A review of minibinder variants against an Enterococcus PRD domain-containing protein

The starting design was a 64-residue minibinder made of two helices joined by a loop. It was modelled with both helices lying against a PRD domain-containing protein from Enterococcus, of which the sequence here may be a single domain.

Target sequence: MINETEDVGLDETESTAIAMHFISSGSNYDSIQQAMNVTKIISEIISIIQYHFQIKIDQNSKNFSRLVSHLQYFLIRQVKGIKMMDMSEEMIRIVLDQYQSSFQCAEKVIGYLNKVHNVKPPLEEEVYLTMHKERVRQVEM

Starting design: MSRAKREFVERIRAEYNMLLEIIRDASREGFADSDDPDEAERDIEAYLADSAELFEDFLRELAQ

This is the structural model for those sequences.
């Protein structure tokens, strides 16, 4: 009843860890509301990753902190419209060919962002997501 | 490792280094209004160091 919304320990701890990263990083535009929205998006992305790889990421681990930090900076770039430099076709092809499962995971994350939040990251961002997700896979599996 | 493969690895490293500078600038812009600028700077540099480690691991795999 009450525990489904706020007091589920895993969700509460995950939300707190994500919020602490965002608040200490300090985005000033409607900061508290934006931080809560970003925390929810990151929590959903983490759920997608855990389901895709069939893993559970320890919220007290360095791997979790690295993933949250990466997603926070990634989302800020999308919100502020900050563009990454074009990435070479050679780098794109090699990353996507070598890390196919992590690329599929990144595709699911982008699908969620597109369908739910109308965010369409460019291919370069997808490659960067793929590399970070591959490290999560290698460390957790 | 062949000459072509070494040249490819070095091109990717150069591309990654340029990407790190863009991310650093973007991150500082995104957190320019932080209530704790020293902590924000530490977080940005930790994130960049982590990203560099990730990319060098990838380059090591390519070199093999």
């Amino acid at each position: 009843m009450i525990n489904e919304t706020e007091d589920v320990g895993l969700d509460e701890t995950e939300s707190t860890a994500i919020a602490m990263h965002f608040i200490s990083s300090g985005s000033n535009y409607d900061s508290i509301q934006q931080a809560m929205n970003v925390t929810k998006i990151i929590s959903e992305i983490i759920s997608i990753i855990q389901y895709h790889f069939q893993i559970k990421i320890d919220q007290n681990s360095k791997n979790f902190s690295r993933l949250v930090s990466h997603l926070q900076y990634f989302l800020i770039r999308q919100v502020k419209g900050i563009k990454m430099m074009d990435m070479s076709e050679e780098m794109i092809r090699i990353v996507l060919d070598q890390y196919q499962s992590s690329f599929q995971c990144a595709e699911k994350v982008i699908g969620y962002l597109n369908k739910v939040h109308n965010v369409k990251p460019p291919l370069e961002e997808e490659v960067y997501l793929t590399m970070h997700k591959e490290r999560v896979r290698q460390v957790e599996m | 490792m062949s000459r072509a493969k070494r040249e490819f690895v070095e091109r990717i490293r150069a591309e990654y280094n340029m990407l790190l500078e863009i991310i650093r600038d973007a991150s500082r812009e995104g957190f320019a209004d932080s209530d704790d600028p020293d902590e924000a700077e530490r977080d940005i540099e930790a994130y960049l160091a982590d990203s560099a480690e990730l990319f060098e691991d990838f380059l090591r795999e390519l070199a093999q």

On the binder's first helix, F8 and I12 rested on the target patch formed by E90, M91 and I94, while R11 formed a salt bridge with target E90 and E15 hydrogen-bonded to target S88. Binder M18, L19 and I22 followed the target loop bearing M84 and M85. Farther along, I23 met target Y128, and F31 lay against target Y73 and I76.

On the second helix, binder Y47 and S51 hydrogen-bonded to target Y128, and D50 and E53 paired with target R66. Binder L54, F55 and F58 gathered around target M131, and E61 hydrogen-bonded to target Q98 and Y99.

All structures and effects described here came from a structure prediction model, not from measurement, and real binding may differ. Each mutant was made from and compared with the template, meaning the best design up to that point, which at first was the starting design.

1. F31D was predicted to be neutral. The phenylalanine had lain against target Y73 and I76, whereas the aspartate found no lasting partner. That an aromatic contact could go without evident cost suggested that this side chain, at the end of the first helix, contributed little. The template was unchanged.

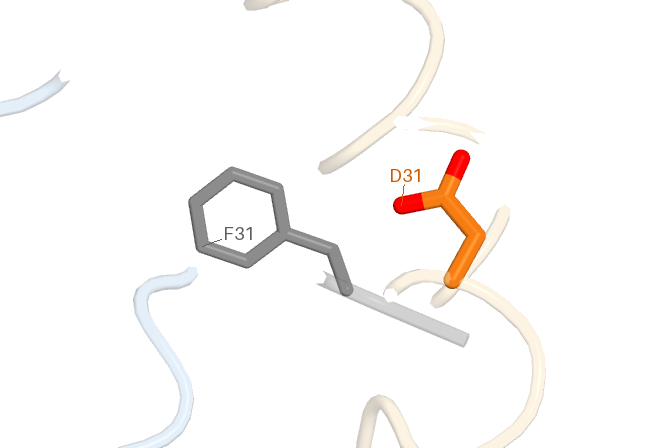
F31D, with the old binder overlaid on the new pose and no target residue near enough to draw; close-ups show the old side chain in gray, the new one in orange and target residues in blue. The close-ups each come from a single predicted structure, whose polar contacts are dashed; only those that persist from model to model count as bonds in the text.

2. S34H was predicted to weaken binding and was not kept. The serine, in the binder's loop, had only grazed target G26, and with histidine the binder could not be placed reliably. A bulky ring may have been hard to accommodate there, but so faint an original contact did little to explain the result.

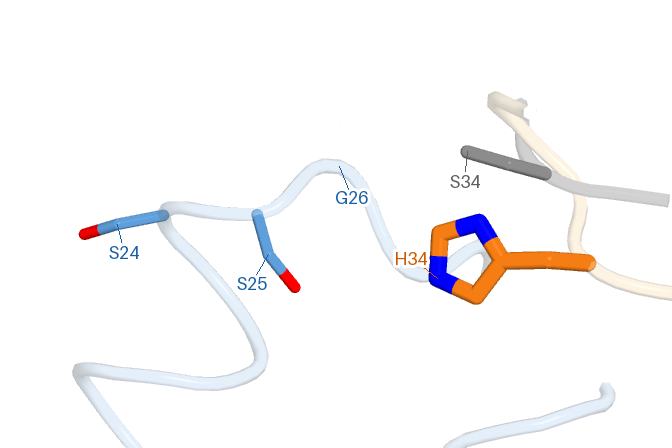
S34H beside target S24, S25 and G26.

3. With L54R, predicted affinity was lower. The leucine had nestled against target M131, H132 and R135, and the mutant yielded no trustworthy bound structure. Arginine probably suited the site poorly because it exchanged compact hydrophobic packing for a long, positively charged side chain next to a target arginine. Leucine stayed.

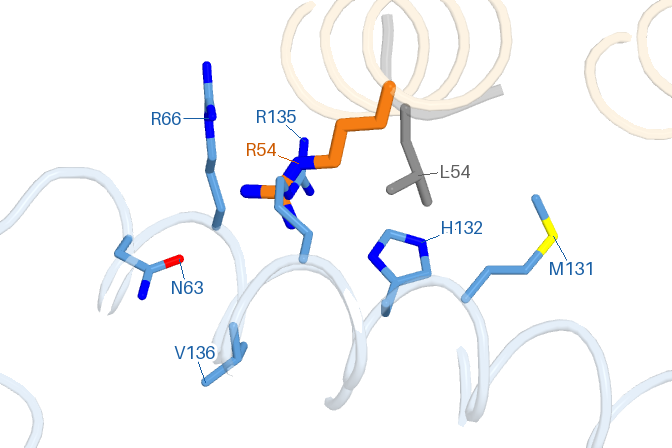
L54R overlaid on the earlier design's pose, with target N63, R66, M131, H132, R135 and V136.

4. The E29S+L54F mutant was predicted to bind worse. In the template, E29 had just brushed target K80 and I82, while L54 sat against target M131, H132 and R135. The mutant's position on the target was uncertain, so no new contacts could be read. A rigid ring may have fitted the leucine's site badly despite being hydrophobic, but the two effects could not be separated, and neither replacement was kept.

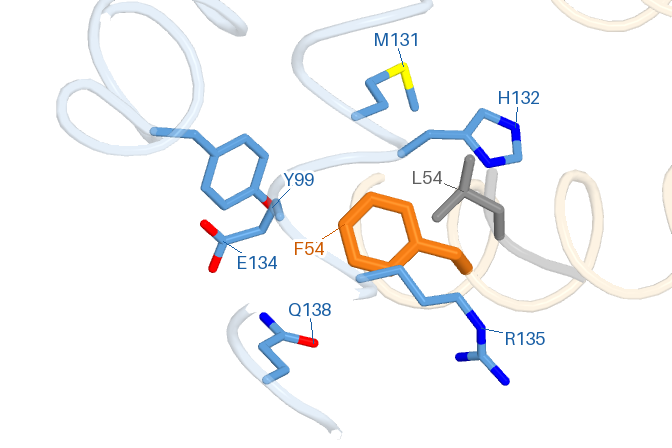
L54F among target Y99, M131, H132, E134, R135 and Q138.

5. S51Y was expected to reduce affinity. The small serine had hydrogen-bonded to target Y128, and with tyrosine no dependable binding arrangement emerged. Both residues carry a hydroxyl, but tyrosine holds it much farther from the backbone, and the helix probably lay too close to the target to make room for the ring. The template kept its serine.

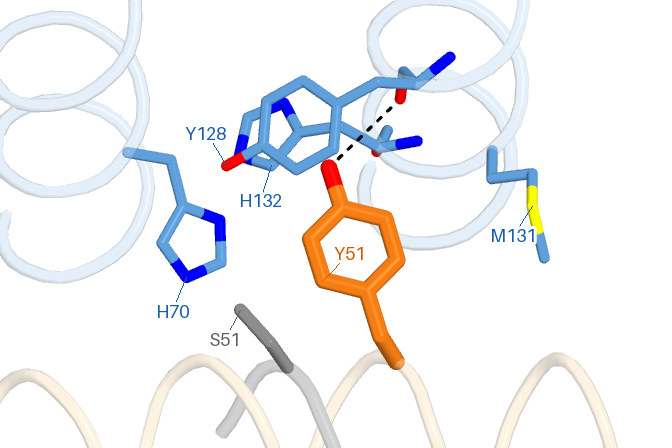
S51Y with target H70, Y128, M131 and H132.

6. E53Q was predicted to be deleterious and was set aside. The glutamate had formed a salt bridge with target R66, and the glutamine mutant could not be positioned with confidence. Because glutamine keeps the approximate shape of glutamate but lacks its charge, lost attraction to the arginine was a plausible cause, at least in this template.

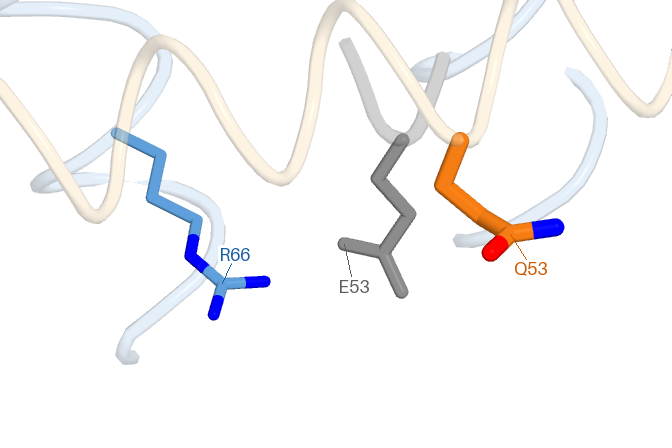
E53Q and target R66.

7. Y16L was predicted to strengthen binding greatly. The tyrosine had made no consistent contact with the target, whereas leucine settled against target M91. Binder F58 also gained contact with M91, while A26 lost its contact with target I82. The smaller, nonpolar side chain seemed to let both helices close around the methionine, extending the hydrophobic center of the interface. This mutant became the template.

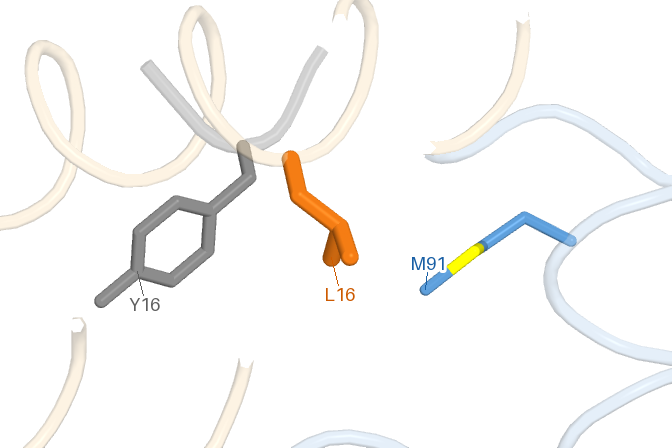
Y16L next to target M91.

8. For S27Q+F58H, predicted affinity was much lower. Binder Q27 kept the serine's contact with target Y73 and added a hydrogen bond to target R77. Binder H58 still touched target Y99 and M131 and reached E134, but gave up the phenylalanine's contacts with M91, I94 and V95. Despite some new packing along the first helix, the salt bridge from binder R11 to target E90 and the hydrogen bonds from binder E15 to target S88 also disappeared. A smaller, polar ring in a hydrophobic site was a likely cause, although neither replacement was tested alone. Both were dropped.

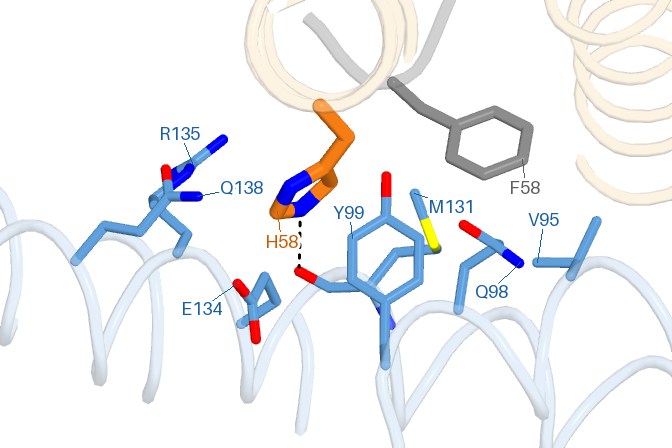
F58H among target V95, Q98, Y99, M131, E134, R135 and Q138.

9. I23L was expected to enhance affinity. Isoleucine had touched target Y128, and leucine held that contact while also reaching target M84. Elsewhere, binder D43 gained a hydrogen bond to target Y73 and binder F31 met target S27, although binder D33 came near the like charge of target D30. Leucine branches farther from the backbone and generally favors helices more than isoleucine does, and either property may have helped. It joined Y16L in the template.

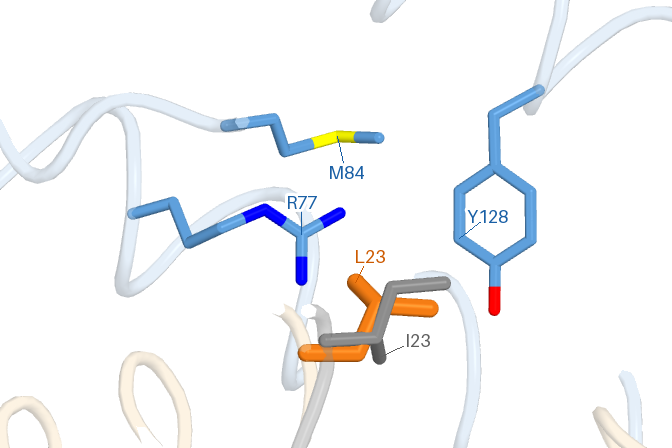
I23L with target R77, M84 and Y128.

10. S51R was predicted to be strongly deleterious. In place of the serine's hydrogen bond to target Y128, arginine bonded to target H70 and H132, and the binder shifted. Binder D43 and the backbone of I44 lost their hydrogen bonds to target Y73, and F31 parted from target S27. Taken with S51Y, this suggested that the position had little room for a large side chain, even one able to form new bonds. The replacement was discarded.

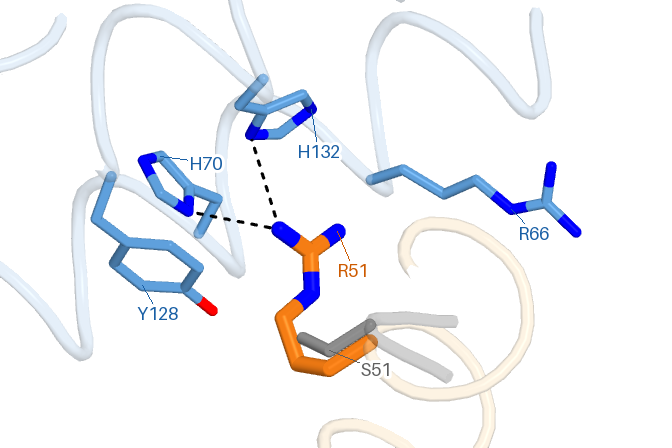
S51R with target R66, H70, Y128 and H132.

11. The L19W+I22D mutant was predicted to bind better. Where L19 had touched only target M84, tryptophan spread across M84, M85, M87, E124 and Y128 and hydrogen-bonded to the backbone of M85. Binder D22 preserved the isoleucine's contacts with target M84 and M85 and added its own hydrogen bond to the M85 backbone. Binder I12 also picked up target E90. Loops often leave backbone groups free for bonding, and the pair appeared to exploit this while burying more surface. The share due to each replacement was unknown, and both were carried forward.

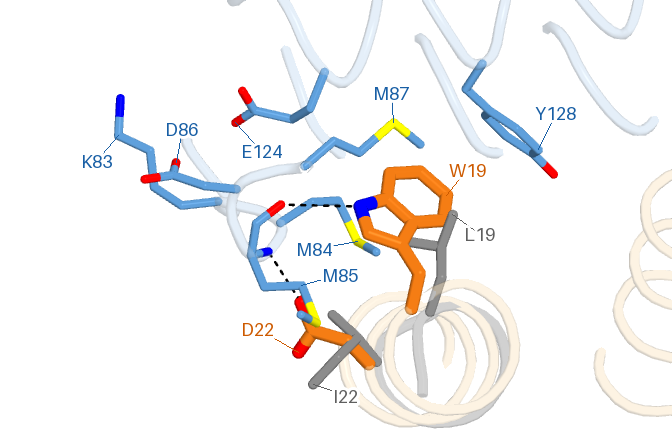
L19W+I22D beside target K83, M84, M85, D86, M87, E124 and Y128.

12. S34A left predicted affinity about the same. Serine had skimmed target G26 and N28, and alanine lay just as lightly against those residues and target S27. The salt bridge between binder D33 and target K80 was lost without apparent penalty. Alongside S34H, this suggested that small size mattered more here than the hydroxyl did. The template retained serine.

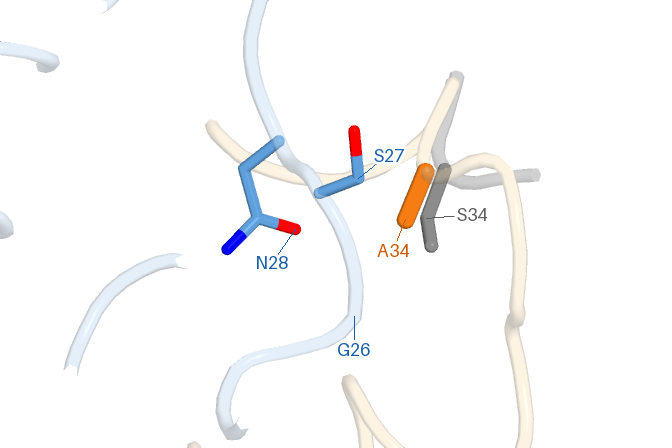
S34A near target G26, S27 and N28.

13. F31N was predicted to make little difference to binding and was not adopted. The ring's packing against target Q72, Y73 and I76 gave way to a hydrogen bond with Y73. Binder E53 formed a salt bridge to target R66, which this template lacked, while W19 lost contact with target E124. These changes may have offset one another, but as with F31D, the aromatic ring appeared dispensable.

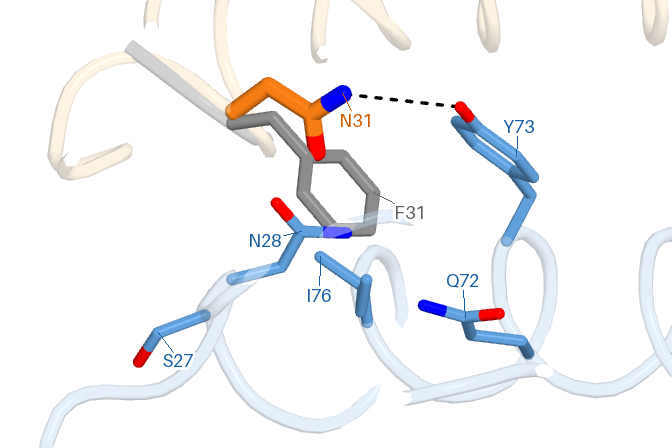
F31N with target S27, N28, Q72, Y73 and I76.

14. F31I+D50W was expected to reduce affinity. Of the phenylalanine's partners, I31 retained only target Y73. Binder W50 lay against target R66, L67, H70 and H132, but could not make the aspartate's salt bridges to R66 and R135. Binder E53 and D57 paired with R135 instead, while binder I12, W19 and D33 lost their respective contacts with target I94, E124 and K80. Given the earlier tolerance at position 31, removing the acid between two target arginines was the likelier cause, though it was not isolated. The template stood.

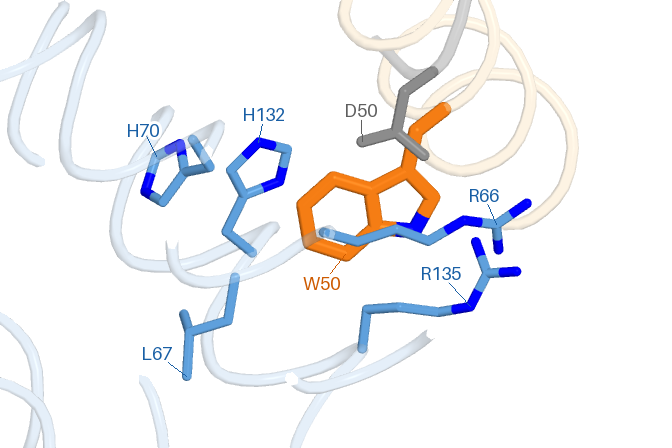
D50W among target R66, L67, H70, H132 and R135.

15. E15H+E61T was predicted to be neutral. Binder H15 kept a hydrogen bond to the backbone of target S88 and touched M87, but lost the glutamate's bond to the S88 side chain and its contact with M91. The short T61 scarcely reached target Q98, where glutamate had bonded to both Q98 and Y99. Binder L62 gained contact with target I94 as I12 lost it. The missing hydrogen bonds may have been worth little in competition with water, or the changes may have balanced. Neither replacement was retained.

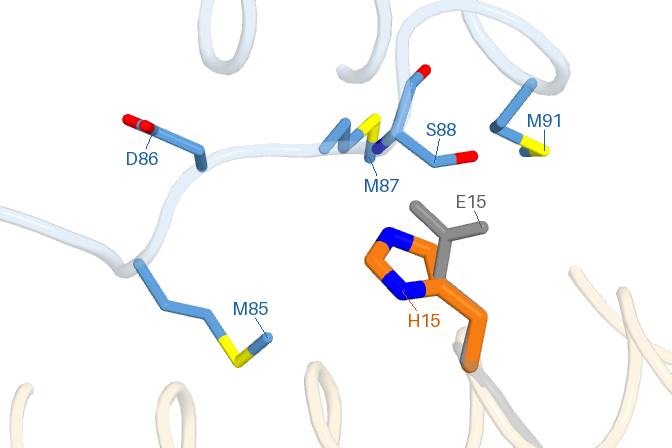
E15H beside target M85, D86, M87, S88 and M91.

16. F31E+D35H was predicted to weaken binding. Glutamate lost the phenylalanine's contacts with target Q72, Y73 and I76, and binder position 35 had no stable partner before or after. The binder shifted, bringing F8 and I12 onto target M91 and E15 near the like charge of target D86. Binder R11 lost its salt bridge to target E90, and I12 left target E90 and I94. The local contacts did not explain this distant rearrangement, and neither replacement could be singled out. Both were left out.

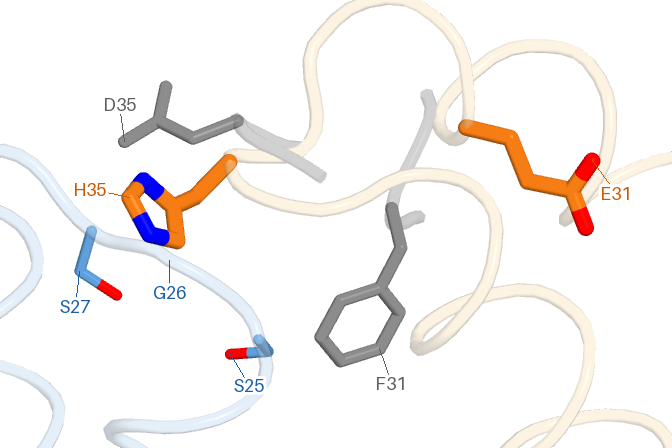
F31E+D35H, with the old binder overlaid on the new pose, near target S25, G26 and S27.

The best design overall was mutant 11, which carried Y16L+L19W+I22D+I23L. It was predicted to bind far better than the starting design, and its interface was modelled with confidence.

Final design: MSRAKREFVERIRAELNMWLEDLRDASREGFADSDDPDEAERDIEAYLADSAELFEDFLRELAQ

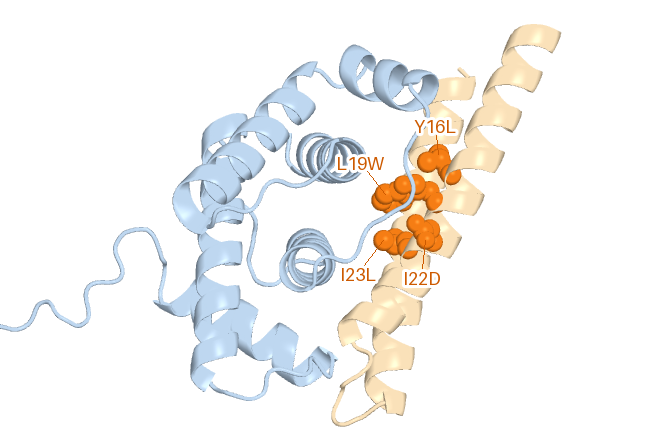
The whole final complex, with the target in pale blue, the binder in pale orange and the side chains that differ from the start as orange spheres.

Against this target, the predictions favored close hydrophobic coverage of M91, Y128 and the loop from M84 to M87. On the binder, that meant leucines at 16 and 23, and tryptophan at 19 together with aspartate at 22, both hydrogen-bonding to the loop's backbone. On the second helix, they favored keeping a small serine at 51 beside target Y128 and leucine at 54 against target M131. Phenylalanine at 58 in the hydrophobic patch and aspartate at 50 between target R66 and R135 also appeared preferable, though that evidence came only from paired replacements. Glutamate was preferred to glutamine at binder position 53 in the starting design, even though the final interface lacked its salt bridge.

The predictions disfavored large side chains at binder position 51, arginine at 54 and histidine at 34, and less certainly an aromatic ring at 54 or a polar one at 58. Single polar replacements at 31, alanine at 34 and the paired change at 15 and 61 were tolerated without gain. Overall, predicted affinity was higher when contacts were added around an intact interface core, and lower when new contacts came at the expense of that core.